The target is FAD assembly factor SdhE.

Target sequence: MYTAEQKARIKWACRRGMLELDVVIMPFFEECFDSLTESEQDDFVALLESDDPDLFAWVMGHGRCENLGLAAMVDKIVAHNLSKVR

Starting minibinder sequence: MSKKERKIFEKEEKLMKLFVKLFRKEVKEKEKELGEISMEEKYQIFLRRYAKYRKMVEKIKKNN

In silico complex, binder last:
């Protein structure tokens, strides 16, 4: 279970400094993180340890993370963003 | 990786780089017209272009 202090640190980690990543990751964290299972929350936090080029490529459907849990988390992020398209 | 798979991977990479270029260009053009725009406005530009991009990538994967 993540404390408010831990979530504040995760929120900081969501700010990558790359506009394309920031707009994709931050809304997912704000809107979905608390609804994830603890295992999924762990996967999201671990995913943020990835290098920006890898993370962005995966979000764009270019390549796939070899870790199945992280790859599934990328799928959730992608699905969330596509659900917000009008 | 086969020669065919490398060509598909390279095509995806070019499309991804084009997405970034066009997204940033549109943001910059809007800011020339309107002054600095909000992160939410940038996100809406992103989402519109992202939807088109994903359809193109899925088509490439499906047809190969």
């Amino acid at each position: 279970m993540y404390t408010a202090e831990q979530k504040a640190r995760i929120k900081w980690a969501c700010r990558r400094g790359m506009l394309e990543l920031d707009v994709v990751i931050m809304p997912f964290f704000e809107e979905c993180f608390d609804s994830l299972t603890e295992s999924e929350q762990d996967d999201f936090v671990a995913l943020l340890e990835s290098d920006d080029p890898d993370l962005f490529a995966w979000v764009m459907g270019h390549g796939r993370c070899e870790n199945l849990g992280l790859a599934a988390m990328v799928d959730k992020i992608v699905a969330h963003n596509l659900s917000k398209v009008r | 990786m086969s020669k065919k798979e490398r060509k598909i991977f390279e095509k995806e990479e070019k499309l991804m780089k084009l997405f970034v270029k066009l997204f940033r260009k549109e943001v910059k053009e809007k800011e020339k017209e309107l002054g600095e725009i909000s992160m939410e406005e940038k996100y809406q530009i992103f989402l519109r272009r992202y939807a088109k991009y994903r359809k193109m990538v899925e088509k490439i994967k499906k047809n190969n």

Every structure and binding outcome described here comes from computational prediction rather than measurement.

Would Phe9Ala + Phe23Leu strengthen the binder's grip on the target? No, the predicted grip is far weaker. Both mutations shrink aromatic side chains in the binder's first helix. Ala9 hardly reaches target His62, which Phe9 rests against. Leu23 still meets target Leu19 and Glu20, but binder Phe46 loses contact with that glutamate. Either mutation could be responsible. The starting sequence remains the template, the best design so far and the basis for new mutations.

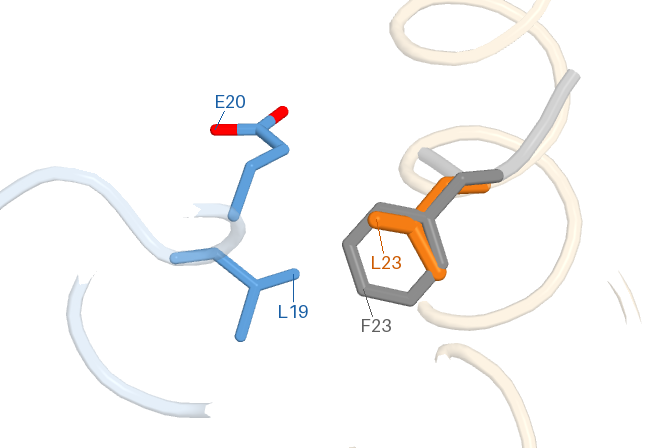
Phe23Leu beside target Leu19 and Glu20, with the old side chain in gray, the new one in orange and target residues in blue. The close-ups each come from a single predicted structure, whose polar contacts are dashed; only those that persist from model to model count as bonds in the text.

Could Phe46His + Tyr53Trp boost affinity for the target? No, predicted binding falls sharply. In the second helix, Phe46 lies against target Glu20, Val23 and Val24, while the more polar histidine keeps only Val23. Trp53 preserves the tyrosine's packing against target Met60 and its hydrogen bond to that residue's backbone. The contacts change more at position 46, but that does not establish which mutation does the damage.

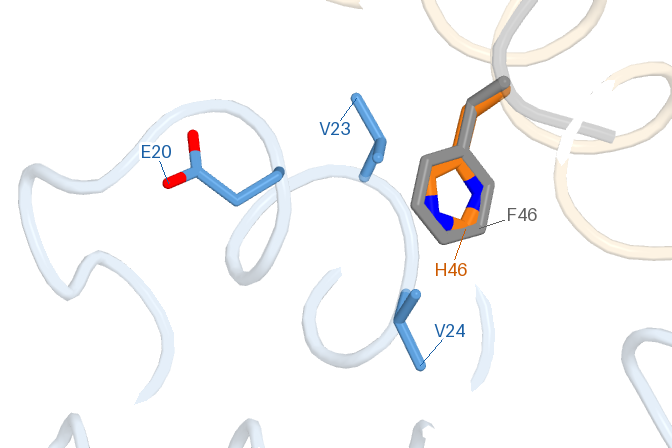
Phe46His with target Glu20, Val23 and Val24.

Is it fair to say that Phe9His + Tyr43Phe outperforms the template? No, it is predicted to underperform. His9 still sits against target His62. In the second helix, Phe43 stays on target Val23 and Pro27, but without a hydroxyl it gives up the hydrogen bond to target Asn81, and it no longer touches target Lys84. This design alone cannot separate the two mutations.

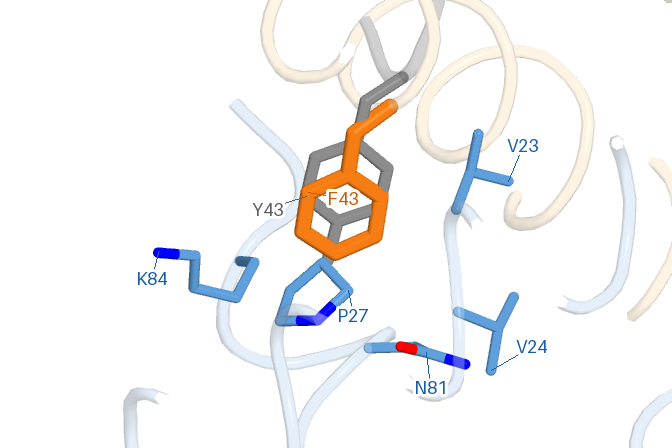
Tyr43Phe with target Val23, Val24, Pro27, Asn81 and Lys84.

What does Tyr43Phe alone do to affinity? Nothing meaningful; predicted affinity holds steady, and the template keeps Tyr43. The same contacts with target Asn81 and Lys84 disappear, while binder Tyr50 again moves against that asparagine. The hydroxyl therefore seems dispensable, which points to Phe9His as the likely liability in the previous design.

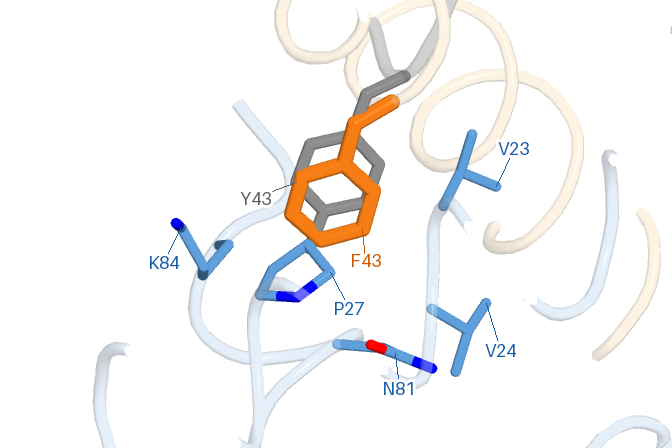
Tyr43Phe on its own, among target Val23, Val24, Pro27, Asn81 and Lys84.

Should we expect Phe9Trp to leave binding intact, or change it? The prediction is a change for the better. Phenylalanine touches only target His62, whereas tryptophan also covers Gly63 in the same target loop. Glycine leaves the backbone accessible, and the broader ring plausibly makes use of that flat surface. Trp9 joins the template.

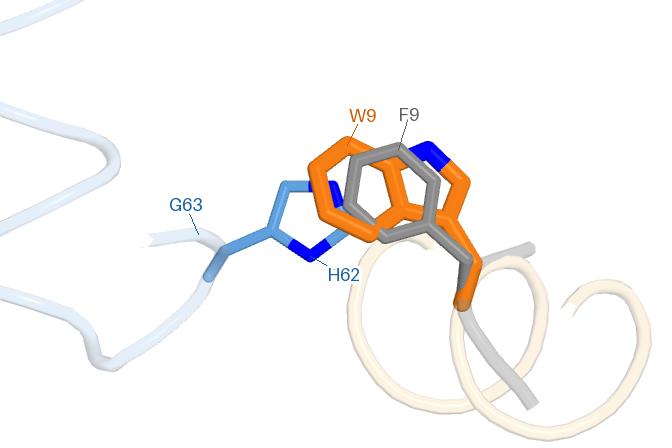
Phe9Trp with target His62 and Gly63.

How does Glu13Ser + Tyr53Asn rate as a modification? Harmful, according to the prediction. Position 13, in the first helix, only grazes target His62 with either side chain. The shorter Asn53 still touches target Met60 but loses the hydrogen bond to its backbone. That may contribute to the decline, which occurs despite new contacts from binder Phe19 to target Phe56 and binder Val57 to target Gly61.

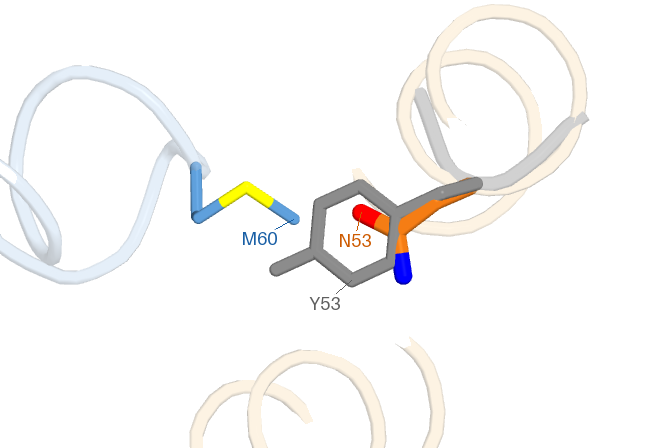
Tyr53Asn beside target Met60.

Would Trp9Thr + Phe19Ile tighten the binder's hold? No, the modelled hold is much weaker. Both first-helix positions lose steady contact with the target: Thr9 leaves His62 and Gly63, and Ile19 leaves Met60. Binder Tyr53 and Arg54 also lose their hydrogen bonds to the target backbone. Short, branched side chains probably cannot span the gaps that these rings fill.

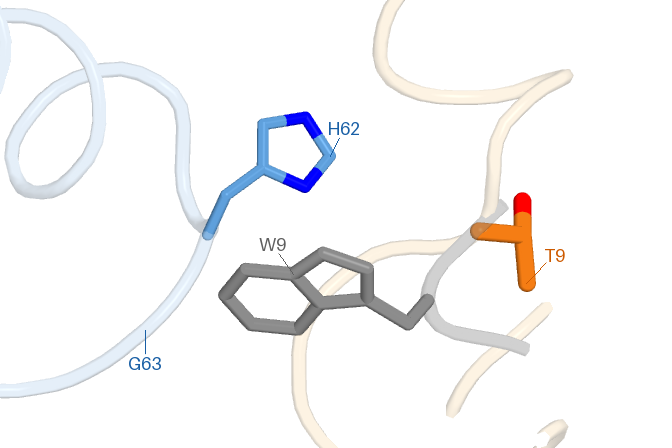
Trp9Thr with target His62 and Gly63.

Could Glu12Asn + Phe23Trp boost binding? No, it is expected to reduce it. Glu12, in the first helix, packs against target His62 and hydrogen-bonds to it, while the shorter asparagine scarcely reaches it. Binder Lys61 also loses its hydrogen bond to the backbone of target Gly61. Trp23 keeps target Leu19 and Glu20 and adds Val23, so either that extra contact fails to compensate or the larger ring carries its own cost.

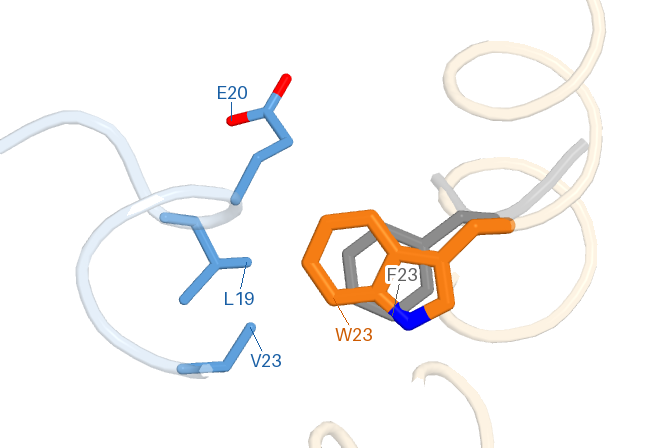
Phe23Trp with target Leu19, Glu20 and Val23.

Does the Tyr43Arg + Tyr50Met design outperform the template? Yes, it is predicted to bind better. Arg43 retains the packing against target Val23, Pro27 and Lys84 and the hydrogen bond to target Asn81, and adds a salt bridge to target Glu31. Its long stem and charged tip seem suited to a nonpolar patch with an acid nearby. Further along the second helix, Met50 stays against target Met60 and Leu82 but loses the tyrosine's contacts with target Val59, including a backbone hydrogen bond. Binder Tyr53 also loses its bond to the target backbone. The salt bridge may outweigh these losses, though neither mutation is tested alone. Both enter the template.

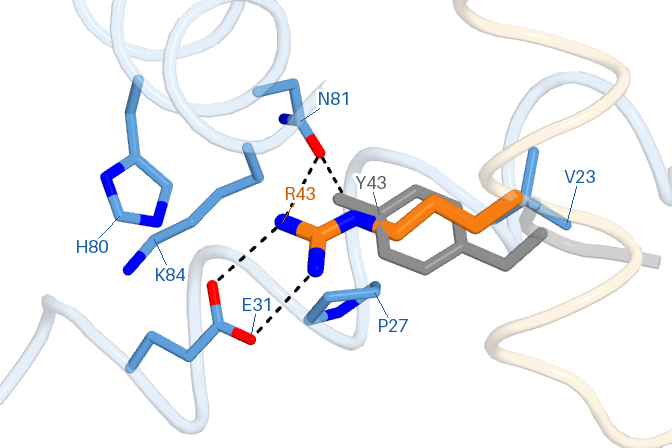
Tyr43Arg with target Val23, Pro27, Glu31, His80, Asn81 and Lys84.

What does Val20Tyr + Arg24Asn do to affinity? It lowers the predicted affinity. In the first helix, Tyr20 keeps the valine's contact with target Phe56 and extends to target Met18 and Glu20. Asn24, however, replaces a salt bridge to target Glu20 with a hydrogen bond from a neutral side chain. Losing the charge pair is a plausible cause.

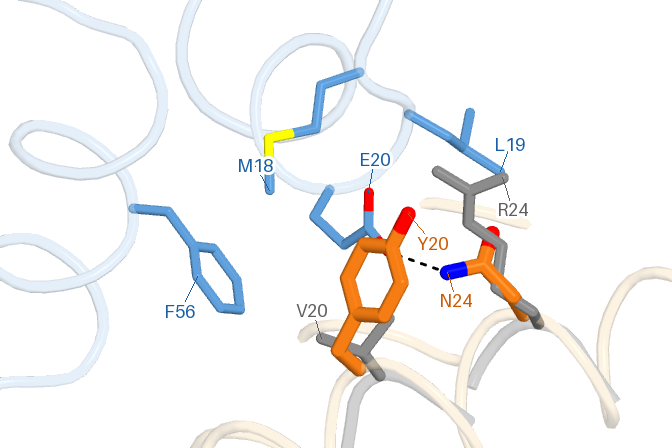
Val20Tyr + Arg24Asn with target Met18, Leu19, Glu20 and Phe56.

Should we expect Trp9Thr + Tyr53Ile to preserve binding, or change it? Predicted binding changes greatly for the worse. Ile53 still rests on target Met60, but Thr9 only brushes target His62 and leaves target Gly63 uncovered. Both designs with Thr9 fare very poorly, which suggests that losing the large ring matters, although each carries another mutation.

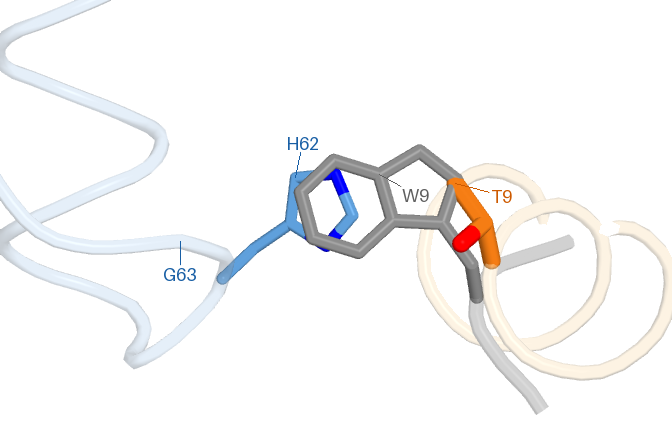
Trp9Thr beside the target loop residues His62 and Gly63.

How does Trp9Ser + Val20Tyr rate? Most likely harmful, since computed binding weakens. Ser9 has no lasting contact with the target loop that tryptophan covers. Tyr20 reaches target Met18 and Glu20, this time giving up target Phe56. Once more, a small residue at position 9 accompanies a decline, though the tyrosine may share the blame.

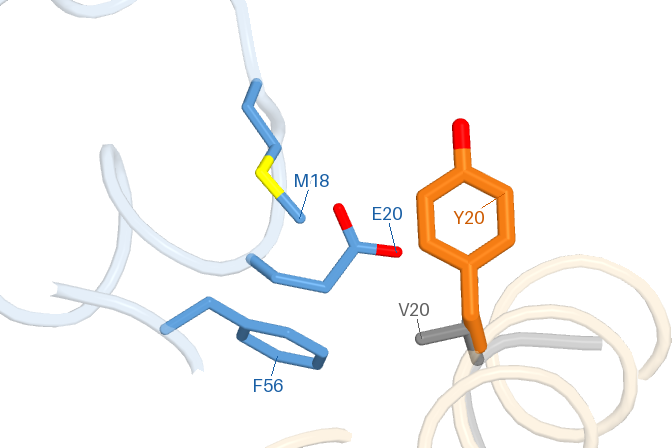
Val20Tyr with target Met18, Glu20 and Phe56.

Would Glu13Ile + Glu40Ala strengthen the grip? No, predicted binding stays roughly where it was, and the template is unchanged. Ala40, in the second helix, removes a negative charge close to target Glu31 and just skims target Arg86. Meanwhile, Ile13 loses the glutamate's contact with target His62, and binder Trp9 slips off the target loop. Relief of repulsion may be offset by lost packing.

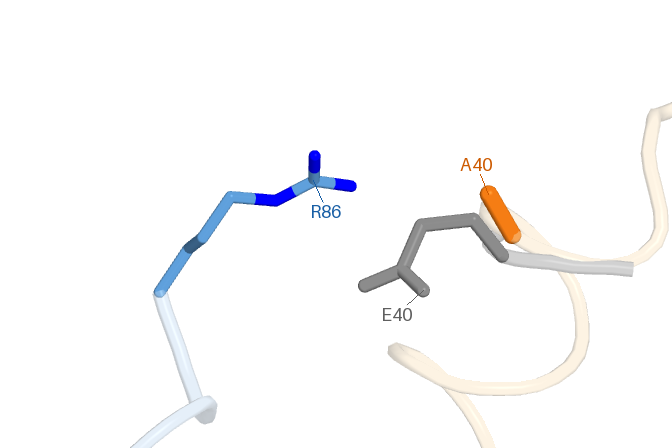
Glu40Ala near target Arg86.

Could Phe46Asp boost affinity? No, predicted binding stays level, so Phe46 remains. In this template the ring touches target Glu20, Val23, Val24 and Phe56, and aspartate keeps only the first two. Trading a ring for an acid beside a glutamate would ordinarily look costly. Binder Val20, Met50 and Arg54 pick up contacts, but these do not clearly explain the tolerance.

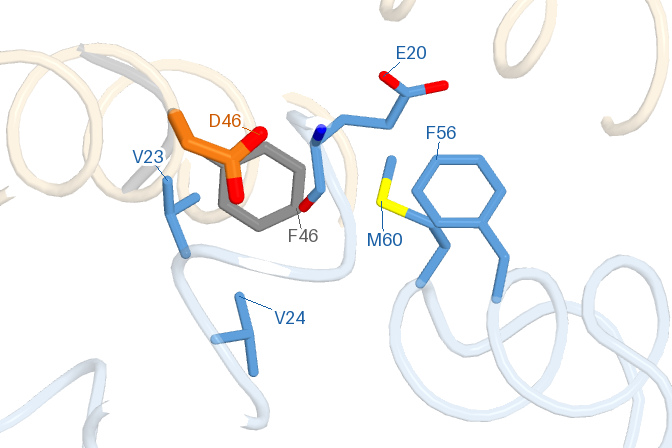
Phe46Asp with target Glu20, Val23, Val24, Phe56 and Met60.

Is it fair to say that Val20Tyr + Arg54Val outperforms the template? No, its predicted performance is on par, and neither mutation is kept. Tyr20 again exchanges target Phe56 for Met18 and Glu20. Val54, in the second helix, loses the arginine's hydrogen bond to the backbone of target Val59. Unless the effects cancel, both mutations are tolerated, which casts suspicion on Arg24Asn and Trp9Ser in the earlier Tyr20 designs.

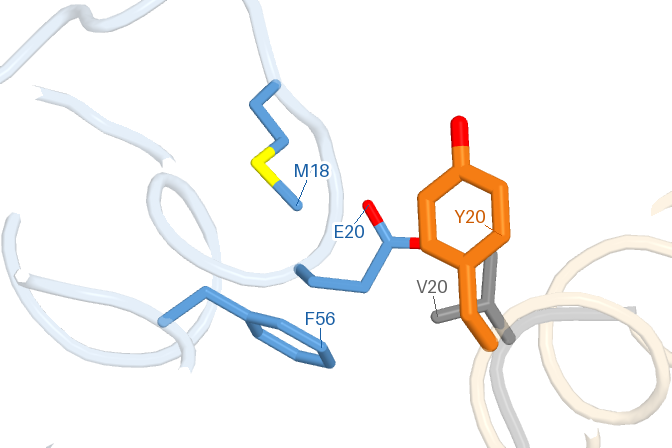
Val20Tyr shown against target Met18, Glu20 and Phe56.

What does Glu12Gln + Met39Leu do to affinity? It raises the predicted affinity. Gln12 stays against target His62 but now hydrogen-bonds to the backbone of target Met60 and Gly61 instead. Unlike a charged glutamate, its amide can donate hydrogen bonds, which may suit exposed backbone carbonyls. In the second helix, Leu39 keeps target Val23 and adds target Met26. Binder Trp9 also gains a hydrogen bond to target His62, while binder Arg54 loses its bond to target Val59. The credit cannot be divided, and both mutations join the template.

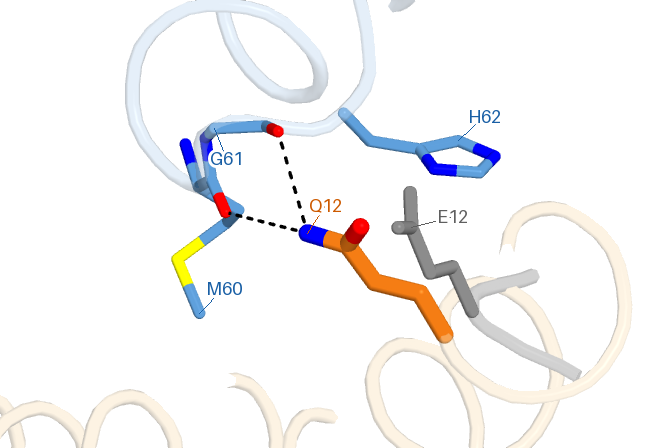
Glu12Gln with target Met60, Gly61 and His62.

Should we expect Glu13Phe + Phe19Tyr to leave binding intact, or change it? The predicted change is much for the worse. Phe13 settles against target His62, which the glutamate only grazes here. Tyr19, though, loses the phenylalanine's contacts with target Phe56 and Met60, and binder Gln12 loses its bond to the backbone of that methionine. A hydroxyl may be hard to accommodate on this nonpolar patch, but Phe13 could also contribute.

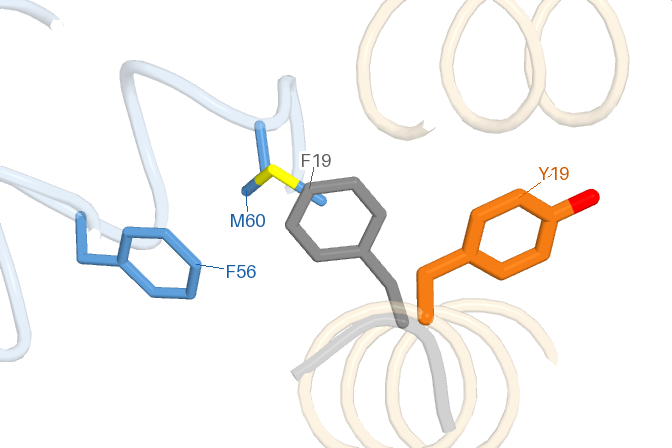
Phe19Tyr with target Phe56 and Met60.

The best design overall carries Phe9Trp + Glu12Gln + Met39Leu + Tyr43Arg + Tyr50Met and is predicted to bind far better than the starting minibinder, with a confidently modelled interface.

Final sequence: MSKKERKIWEKQEKLMKLFVKLFRKEVKEKEKELGEISLEEKRQIFLRRMAKYRKMVEKIKKNN

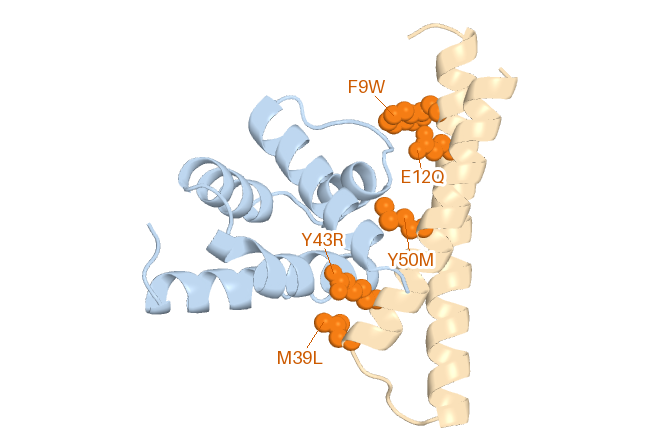
The whole final complex, with the target in pale blue, the binder in pale orange and the side chains that differ from the start as orange spheres.

On the binder's first helix, the predictions favor a large aromatic side chain at position 9 to cover target His62 and Gly63. Tryptophan there is the only improvement isolated as a single mutation. They also favor glutamine at position 12, bonding to the target backbone, at least when paired with Leu39. Nonpolar Met16 and Phe19 cover target Phe56 and Met60, Phe23 lies on target Leu19 and Glu20, and Arg24 supplies a positive charge for that glutamate.

On the second helix, the predictions favor Arg43, which reaches across target Val23 and Pro27 to Glu31, together with nonpolar Met50 among target Val59, Met60, Val78 and Leu82. Leu39 adds packing against target Val23 and Met26. Tyr53 seems worth keeping beside target Met60, since every design replacing it fares worse, though always with a second mutation. Binder positions 20, 40, 46 and 54 each accept a substitution in at least one design with little predicted effect.

The predictions argue against small residues or histidine at binder position 9, isoleucine or tyrosine at 19, and asparagine at 12 or 24, although these warnings all come from paired mutations. Overall, they favor keeping the target's nonpolar patches covered and meeting its acids Glu20 and Glu31 with long, positively charged side chains.